The target is a HEPN domain-containing protein from Aestuariivivens, possibly a single domain of it: MKNQSTQLFEKAFKNLTEANKELYRPEEDIIAYSICKNSQMAIMNFLKGYLSKRGVNPDAYKTIDQLFDKCKTLNKNFEKIDLSNLNCTNHEMDSRYCHEVSKINTCFATANNLYAFLKDEKELTS

The starting binder is a 113-residue nanobody: QVQLQESGGGLVQAGGSLRLSCAASGNSFSSNPMGWYRQAPGKEREFVAAIANAEIINYADSVKGRFTISRDNAKNTVYLQMNSLKPEDTAVYYCASLGREYWGQGTQVTVSS

The site is mostly helical. One stretch of the target runs from Phe13 to Tyr24 and on toward Ile30, and another from Val101 to Lys119. The binder's CDR2 spans both, CDR1 lies near target Phe108 and Asn112, and CDR3 reaches target Leu23 and Asn105. Numbering is sequential along each chain and follows no antibody scheme. Every structure here is computed, as is every judgment of whether a mutation helps, harms or preserves binding; nothing is measured.

The first step, p.Ala52Asp in CDR2, sharply reduces predicted target engagement relative to the starting design. Binder Ala52 rests against target Phe108, and the aspartate variant cannot be placed reliably. Burying a carboxylate beside an aromatic ring, where a methyl group fitted, is probably too costly.

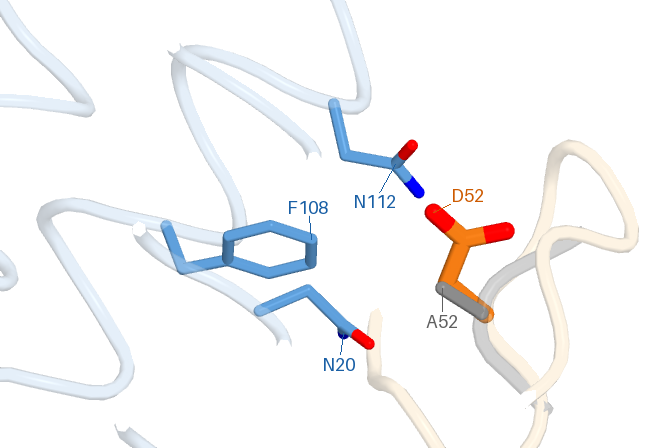
The p.Ala52Asp variant is laid onto the earlier pose near target Asn20, Phe108 and Asn112, with the old side chain gray, the new one orange and target residues blue. Only one of the repeated predictions is pictured each time, with dashes for its possible hydrogen bonds; only those that persist from model to model count as bonds in the text.

The p.Asn58Val mutation, also in CDR2, is predicted to leave affinity about the same. Valine gives up the hydrogen bond to target Asn20 but stays against Tyr24, while binder Leu98 picks up target Phe108 and Ala109. Either the bond is worth little or the new packing offsets it.

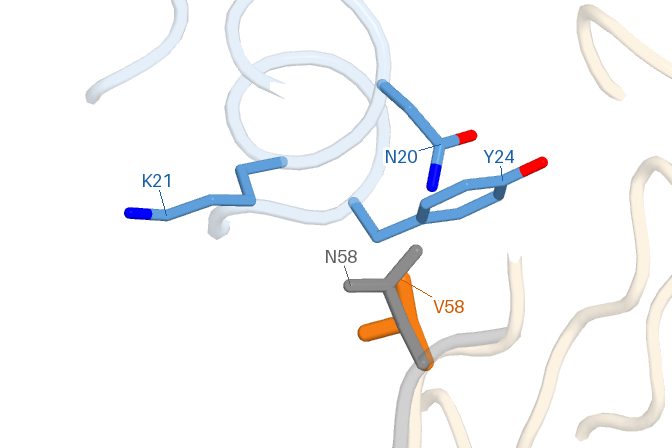
Here p.Asn58Val is drawn with target Asn20, Lys21 and Tyr24.

The CDR1 variant p.Ser31Thr is predicted to bind about as favorably as the current lead, which is still the starting design. Threonine keeps a hydroxyl and preserves both the backbone hydrogen bond to target Asn112 and the bond to Asn113. Its added packing on Asn113 brings no evident benefit.

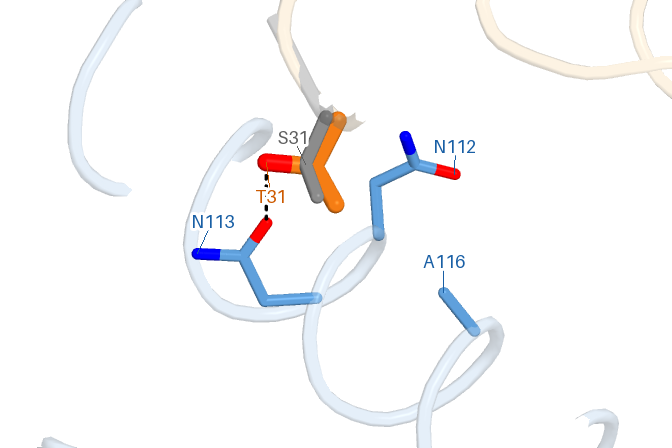
The p.Ser31Thr site is shown beside target Asn112, Asn113 and Ala116.

With p.Asn32Tyr, next along CDR1, predicted binding stays level. The asparagine has no lasting contact, whereas the tyrosine leans on target Ala109. Binder Ser31, however, loses its bonds to target Asn112 and Asn113, so the gain and loss may cancel.

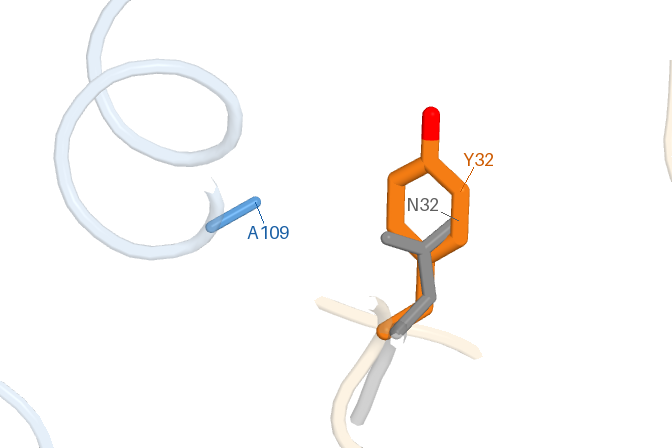
This view shows p.Asn32Tyr and target Ala109.

Placed in the current lead, p.Asn58Tyr appears unfavorable to modelled binding. The asparagine touches target Asn20 and Tyr24, but with tyrosine no dependable binding geometry emerges. Since valine is tolerated, the bulky ring is a likelier culprit than the missing amide.

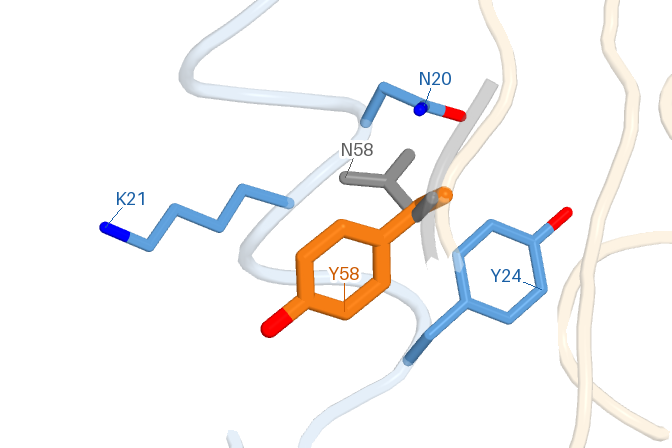
The p.Asn58Tyr mutation appears with target Asn20, Lys21 and Tyr24.

In CDR3, p.Leu98Thr gives predicted engagement comparable to the current lead. Threonine lies against target Asn105, as leucine does, and adds a backbone hydrogen bond to it. This position apparently does not need a large hydrophobic side chain.

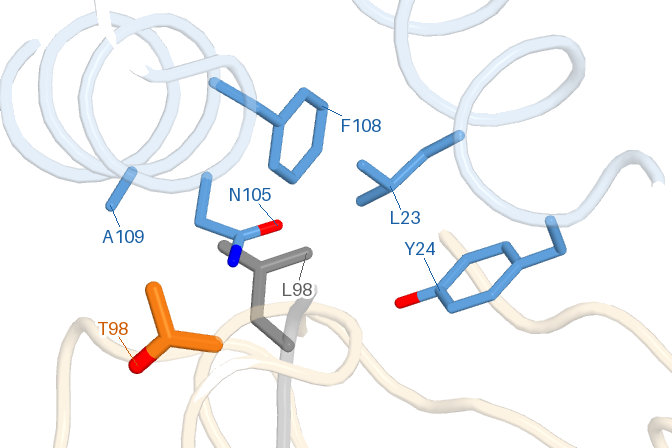
Target Leu23, Tyr24, Asn105, Phe108 and Ala109 are drawn around p.Leu98Thr.

The neighboring p.Gly99Ala mutation is predicted to boost affinity greatly. Glycine only grazes target Asn105, while alanine nestles against Leu23 and Tyr24. The methyl group probably fills a small hydrophobic gap, and it may also steady CDR3 by restricting the backbone. This variant becomes the current lead.

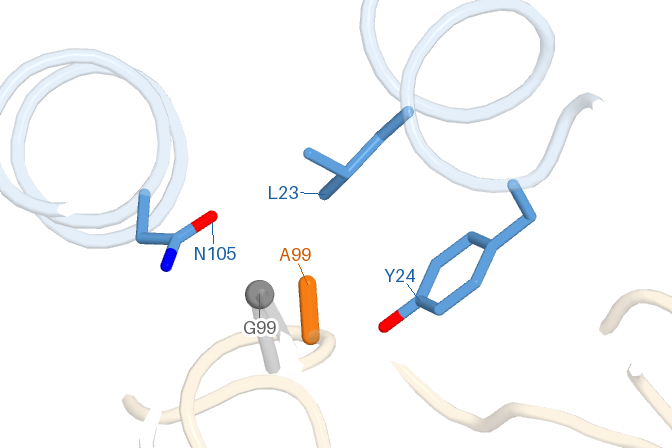
The p.Gly99Ala site is seen with target Leu23, Tyr24 and Asn105.

The p.Asn58Lys variant is predicted to bind more favorably than that new lead. In this background the asparagine offers only its hydrogen bond to target Asn20, and lysine trades that for contact with Tyr24. A slender, flexible chain could lie along the ring while leaving its charge in solvent, something valine and tyrosine cannot do. Lys58 is carried forward with Ala99.

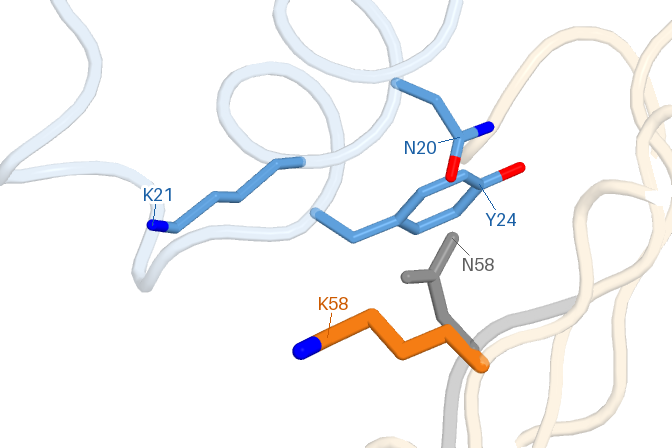
This close-up shows p.Asn58Lys with target Asn20, Lys21 and Tyr24.

With p.Glu101Pro in CDR3, predicted binding drops steeply. The glutamate's hydrogen bond to target Asn105 dwindles to a glancing contact. Binder Leu98 also shifts from target Asn105 to Tyr24, and binder Ala99 leaves target Leu23 and Tyr24. Proline seems to reshape the loop, so the damage may go well beyond the lost bond.

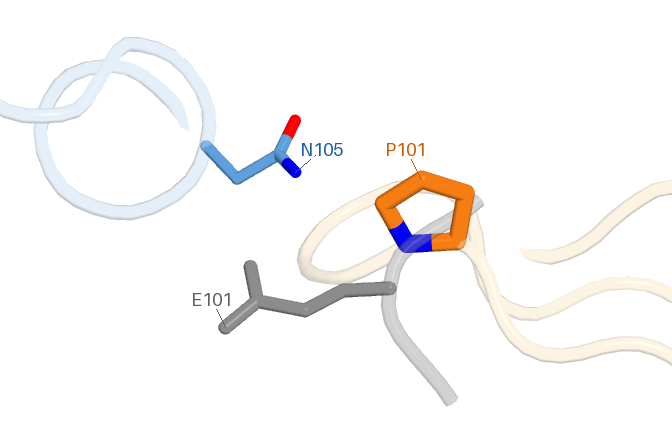
The p.Glu101Pro mutation is shown with target Asn105.

Next, p.Arg100Tyr looks highly unfavorable to computed binding. In the current lead, this CDR3 arginine hydrogen-bonds to the backbone of target Leu23 and forms a salt bridge with Glu27. The tyrosine variant finds no convincing pose, plausibly because a neutral ring cannot match the guanidinium's reach, charge and hydrogen-bond donors.

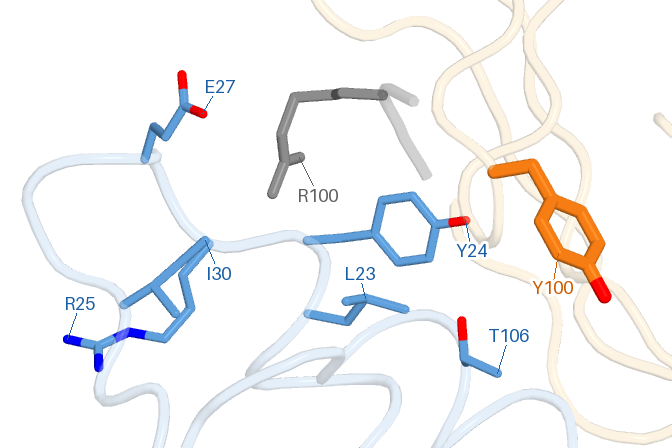
The p.Arg100Tyr variant is laid onto the earlier pose with target Leu23, Tyr24, Arg25, Glu27, Ile30 and Thr106.

Back in CDR2, p.Lys58Phe leaves predicted engagement far below the current lead. Lysine lies against target Tyr24, and one might expect phenylalanine to stack there, but the complex cannot be modelled with confidence. Together with the tyrosine result, this suggests that a rigid ring does not fit at binder position 58.

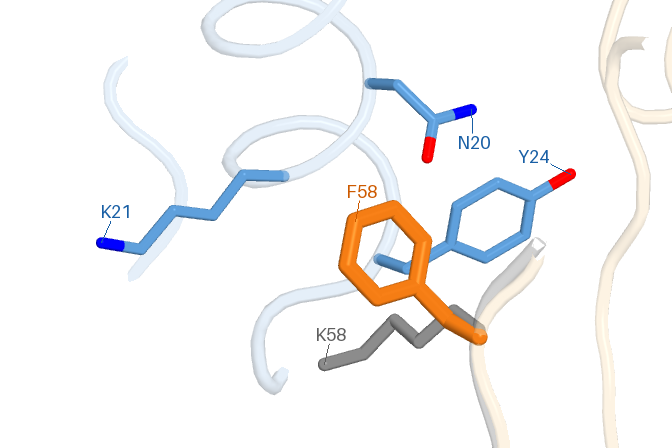
The p.Lys58Phe variant is superposed on the earlier pose beside target Asn20, Lys21 and Tyr24.

The CDR1 mutation p.Met34Ile is predicted to compromise affinity severely. Methionine scarcely reaches target Tyr24 and isoleucine has no persistent contact, so the effect is probably indirect. Binder Ala99 loses target Leu23 and Tyr24, and binder Leu98 loses its backbone bond to target Asn105. New contacts from binder Leu98 to target Leu23, and from binder Arg100 to the target's Arg25 backbone, do not compensate. Residue 34 usually points into the nanobody core, where a branched replacement could disturb the loops' support.

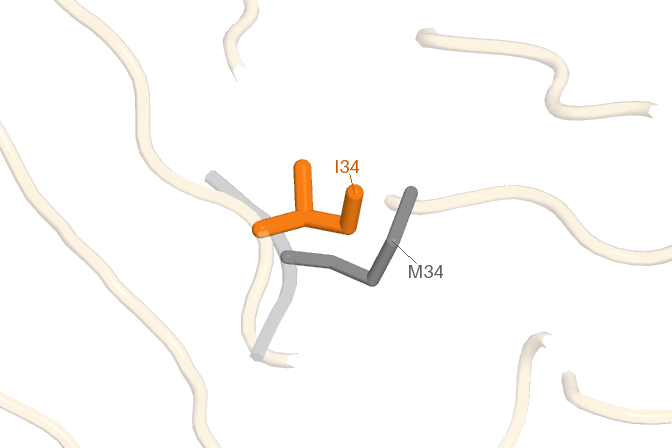
The p.Met34Ile site is shown alone, with no target residue near enough to draw.

The reversion p.Ala99Gly is predicted to bind less favorably than the current lead. Without the methyl, position 99 merely brushes target Leu23, Tyr24 and Asn105, and binder Arg100 swaps its salt bridge with target Glu27 for a bond to the Arg25 backbone. Alanine evidently still contributes with Lys58 present.

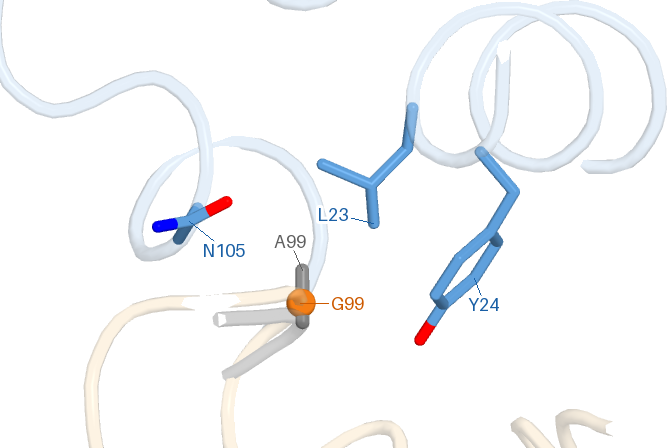
The p.Ala99Gly mutation is drawn with target Leu23, Tyr24 and Asn105.

Given p.Asn53Phe in CDR2, predicted binding falls a long way. The asparagine hydrogen-bonds to target Asn112 and sits against Tyr115, whereas the variant has no trustworthy placement. Phenylalanine cannot make that side-chain bond and probably crowds the helix.

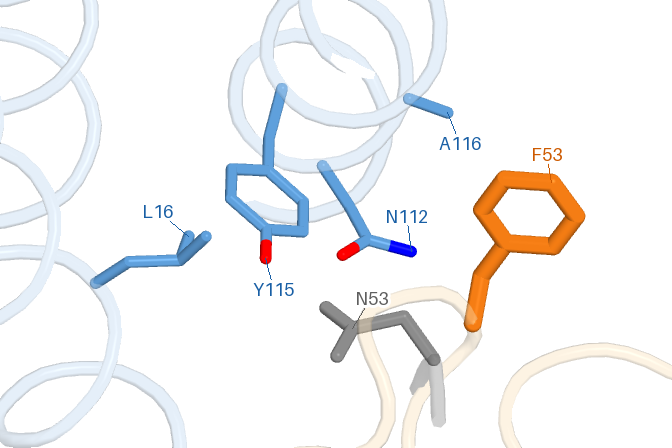
Target Leu16, Asn112, Tyr115 and Ala116 accompany p.Asn53Phe.

It seems that p.Leu98Arg is favorable to modelled binding. Arginine keeps the packing and backbone bond that leucine has with target Asn105, and adds hydrogen bonds to Thr106 and the backbone of Ser102. Binder Pro33 gains contact with target Tyr24, although binder Arg100 loses the salt bridge to target Glu27. The long side chain probably helps by reaching polar partners that leucine and threonine do not engage. Arg98 joins Lys58 and Ala99 in the current lead.

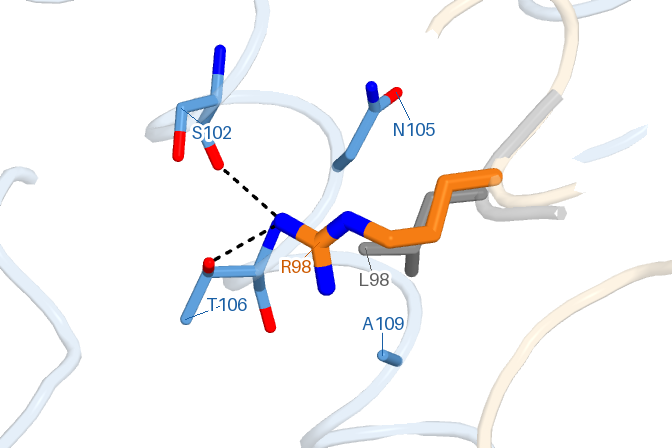
This view shows p.Leu98Arg with target Ser102, Asn105, Thr106 and Ala109.

The effect of p.Ile56Tyr, in CDR2, is a large drop in predicted engagement. Isoleucine sits on target Phe13, Leu16 and Asn20. Tyrosine keeps the latter two, adds Thr17, and hydrogen-bonds to both Thr17 and the Phe13 backbone, but neither it nor binder Glu55 now packs against Phe13. The contacts alone hardly explain so large a loss, though nonpolar cover of that ring may matter more than the new bonds.

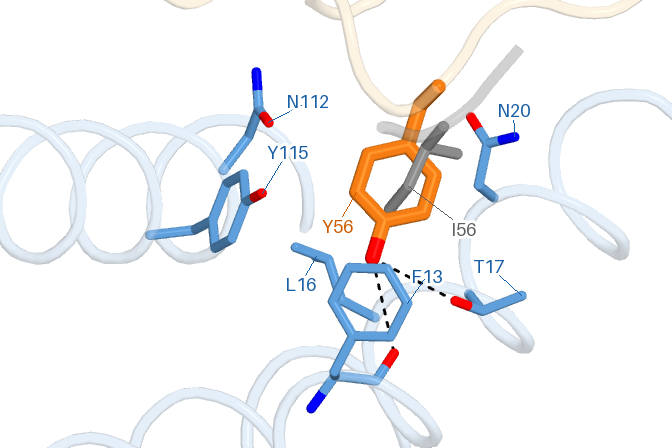
The p.Ile56Tyr site is drawn among target Phe13, Leu16, Thr17, Asn20, Asn112 and Tyr115.

At the same position, p.Ile56Met is predicted to spare affinity. Methionine retains target Phe13, Leu16 and Asn20 and extends to Thr17, consistent with a preference for an aliphatic side chain. Binder Glu55 gains a bond to target Tyr115, and binder Arg100 packs and ion-pairs with target Glu27, without a net advantage. Ile56 stays.

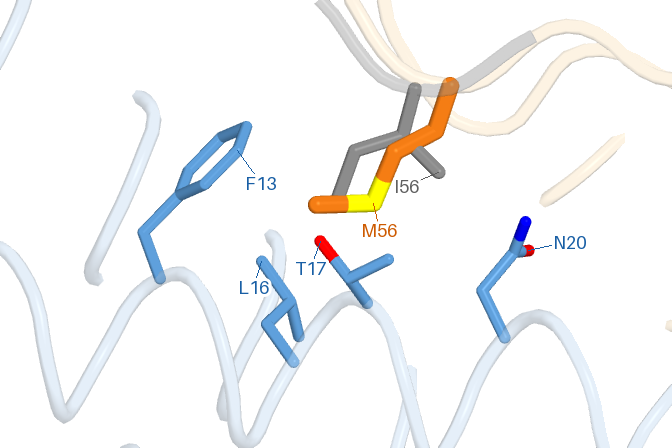
Here p.Ile56Met appears with target Phe13, Leu16, Thr17 and Asn20.

The CDR1 variant p.Asn32Glu is computed to bind less favorably than the current lead. Both side chains only skim target Ala109, and binder Arg100 even regains its salt bridge with target Glu27, so the contacts do not account for the decline. An unpaired charge at the interface edge is one possibility.

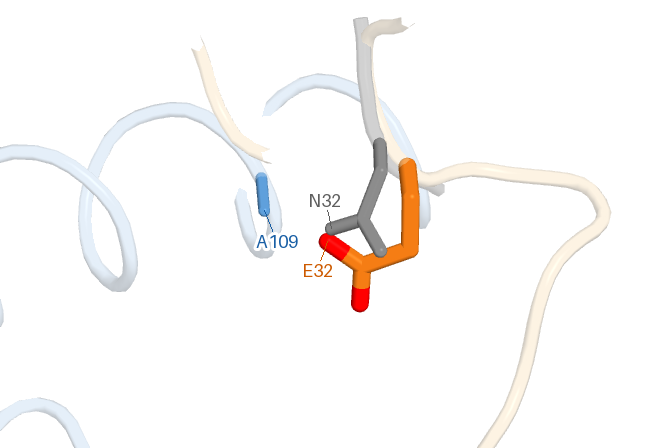
The p.Asn32Glu mutation is shown near target Ala109.

With p.Arg98Gln, predicted binding drops. Glutamine holds on to target Asn105 but loses the bonds to Ser102 and Thr106, and new packing of binder Glu55 on target Tyr115 does not make up for them. This supports the idea that arginine's reach and hydrogen bonding underlie its advantage.

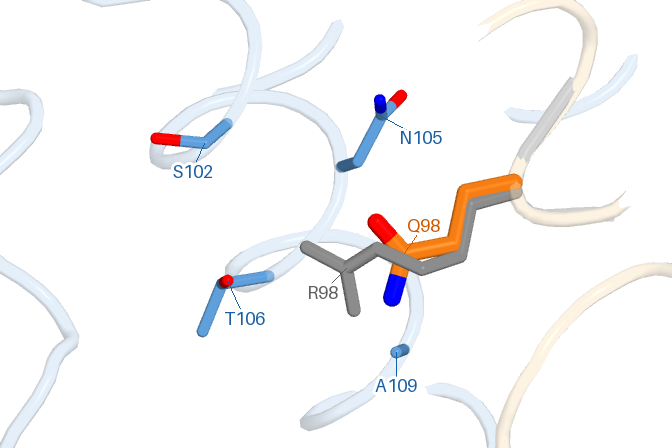
Target Ser102, Asn105, Thr106 and Ala109 are shown with p.Arg98Gln.

The best design overall is p.Asn58Lys/p.Leu98Arg/p.Gly99Ala, which has a confidently modelled interface and is predicted to bind far better than the start: QVQLQESGGGLVQAGGSLRLSCAASGNSFSSNPMGWYRQAPGKEREFVAAIANAEIIKYADSVKGRFTISRDNAKNTVYLQMNSLKPEDTAVYYCASRAREYWGQGTQVTVSS

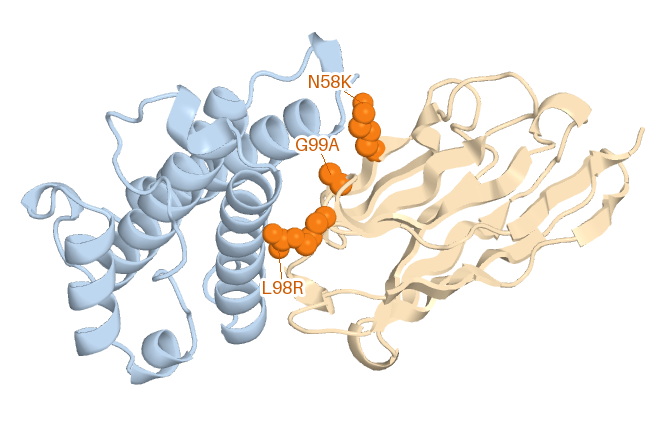
The whole final complex shows the target in pale blue, the binder in pale orange, and the side chains that differ from the start as orange spheres.

For this target, the predictions favor a binder that surrounds the Tyr24 ring, here with binder Pro33, Phe47, Ala50, Lys58 and Ala99. Position 99 does better with a methyl than with glycine, and position 58 with a long, flexible lysine. Target Phe108 suits small, nonpolar Ala52, while the Phe13 and Leu16 patch suits isoleucine or methionine at binder position 56.

Around these, the predictions favor well-placed polar groups: binder Ser31 or Thr31 and Asn53 at target Asn112, Arg98 across target Ser102, Asn105 and Thr106, Glu101 at target Asn105, and Arg100 at the target's Leu23 backbone. The salt bridge to target Glu27 comes and goes without tracking the outcome. The models argue against the aromatic replacements tried at binder positions 53, 56, 58 and 100, and against acids at 32 and 52. They also disfavor proline at 101 and isoleucine at 34, both of which pull Ala99 away from target Leu23 and Tyr24.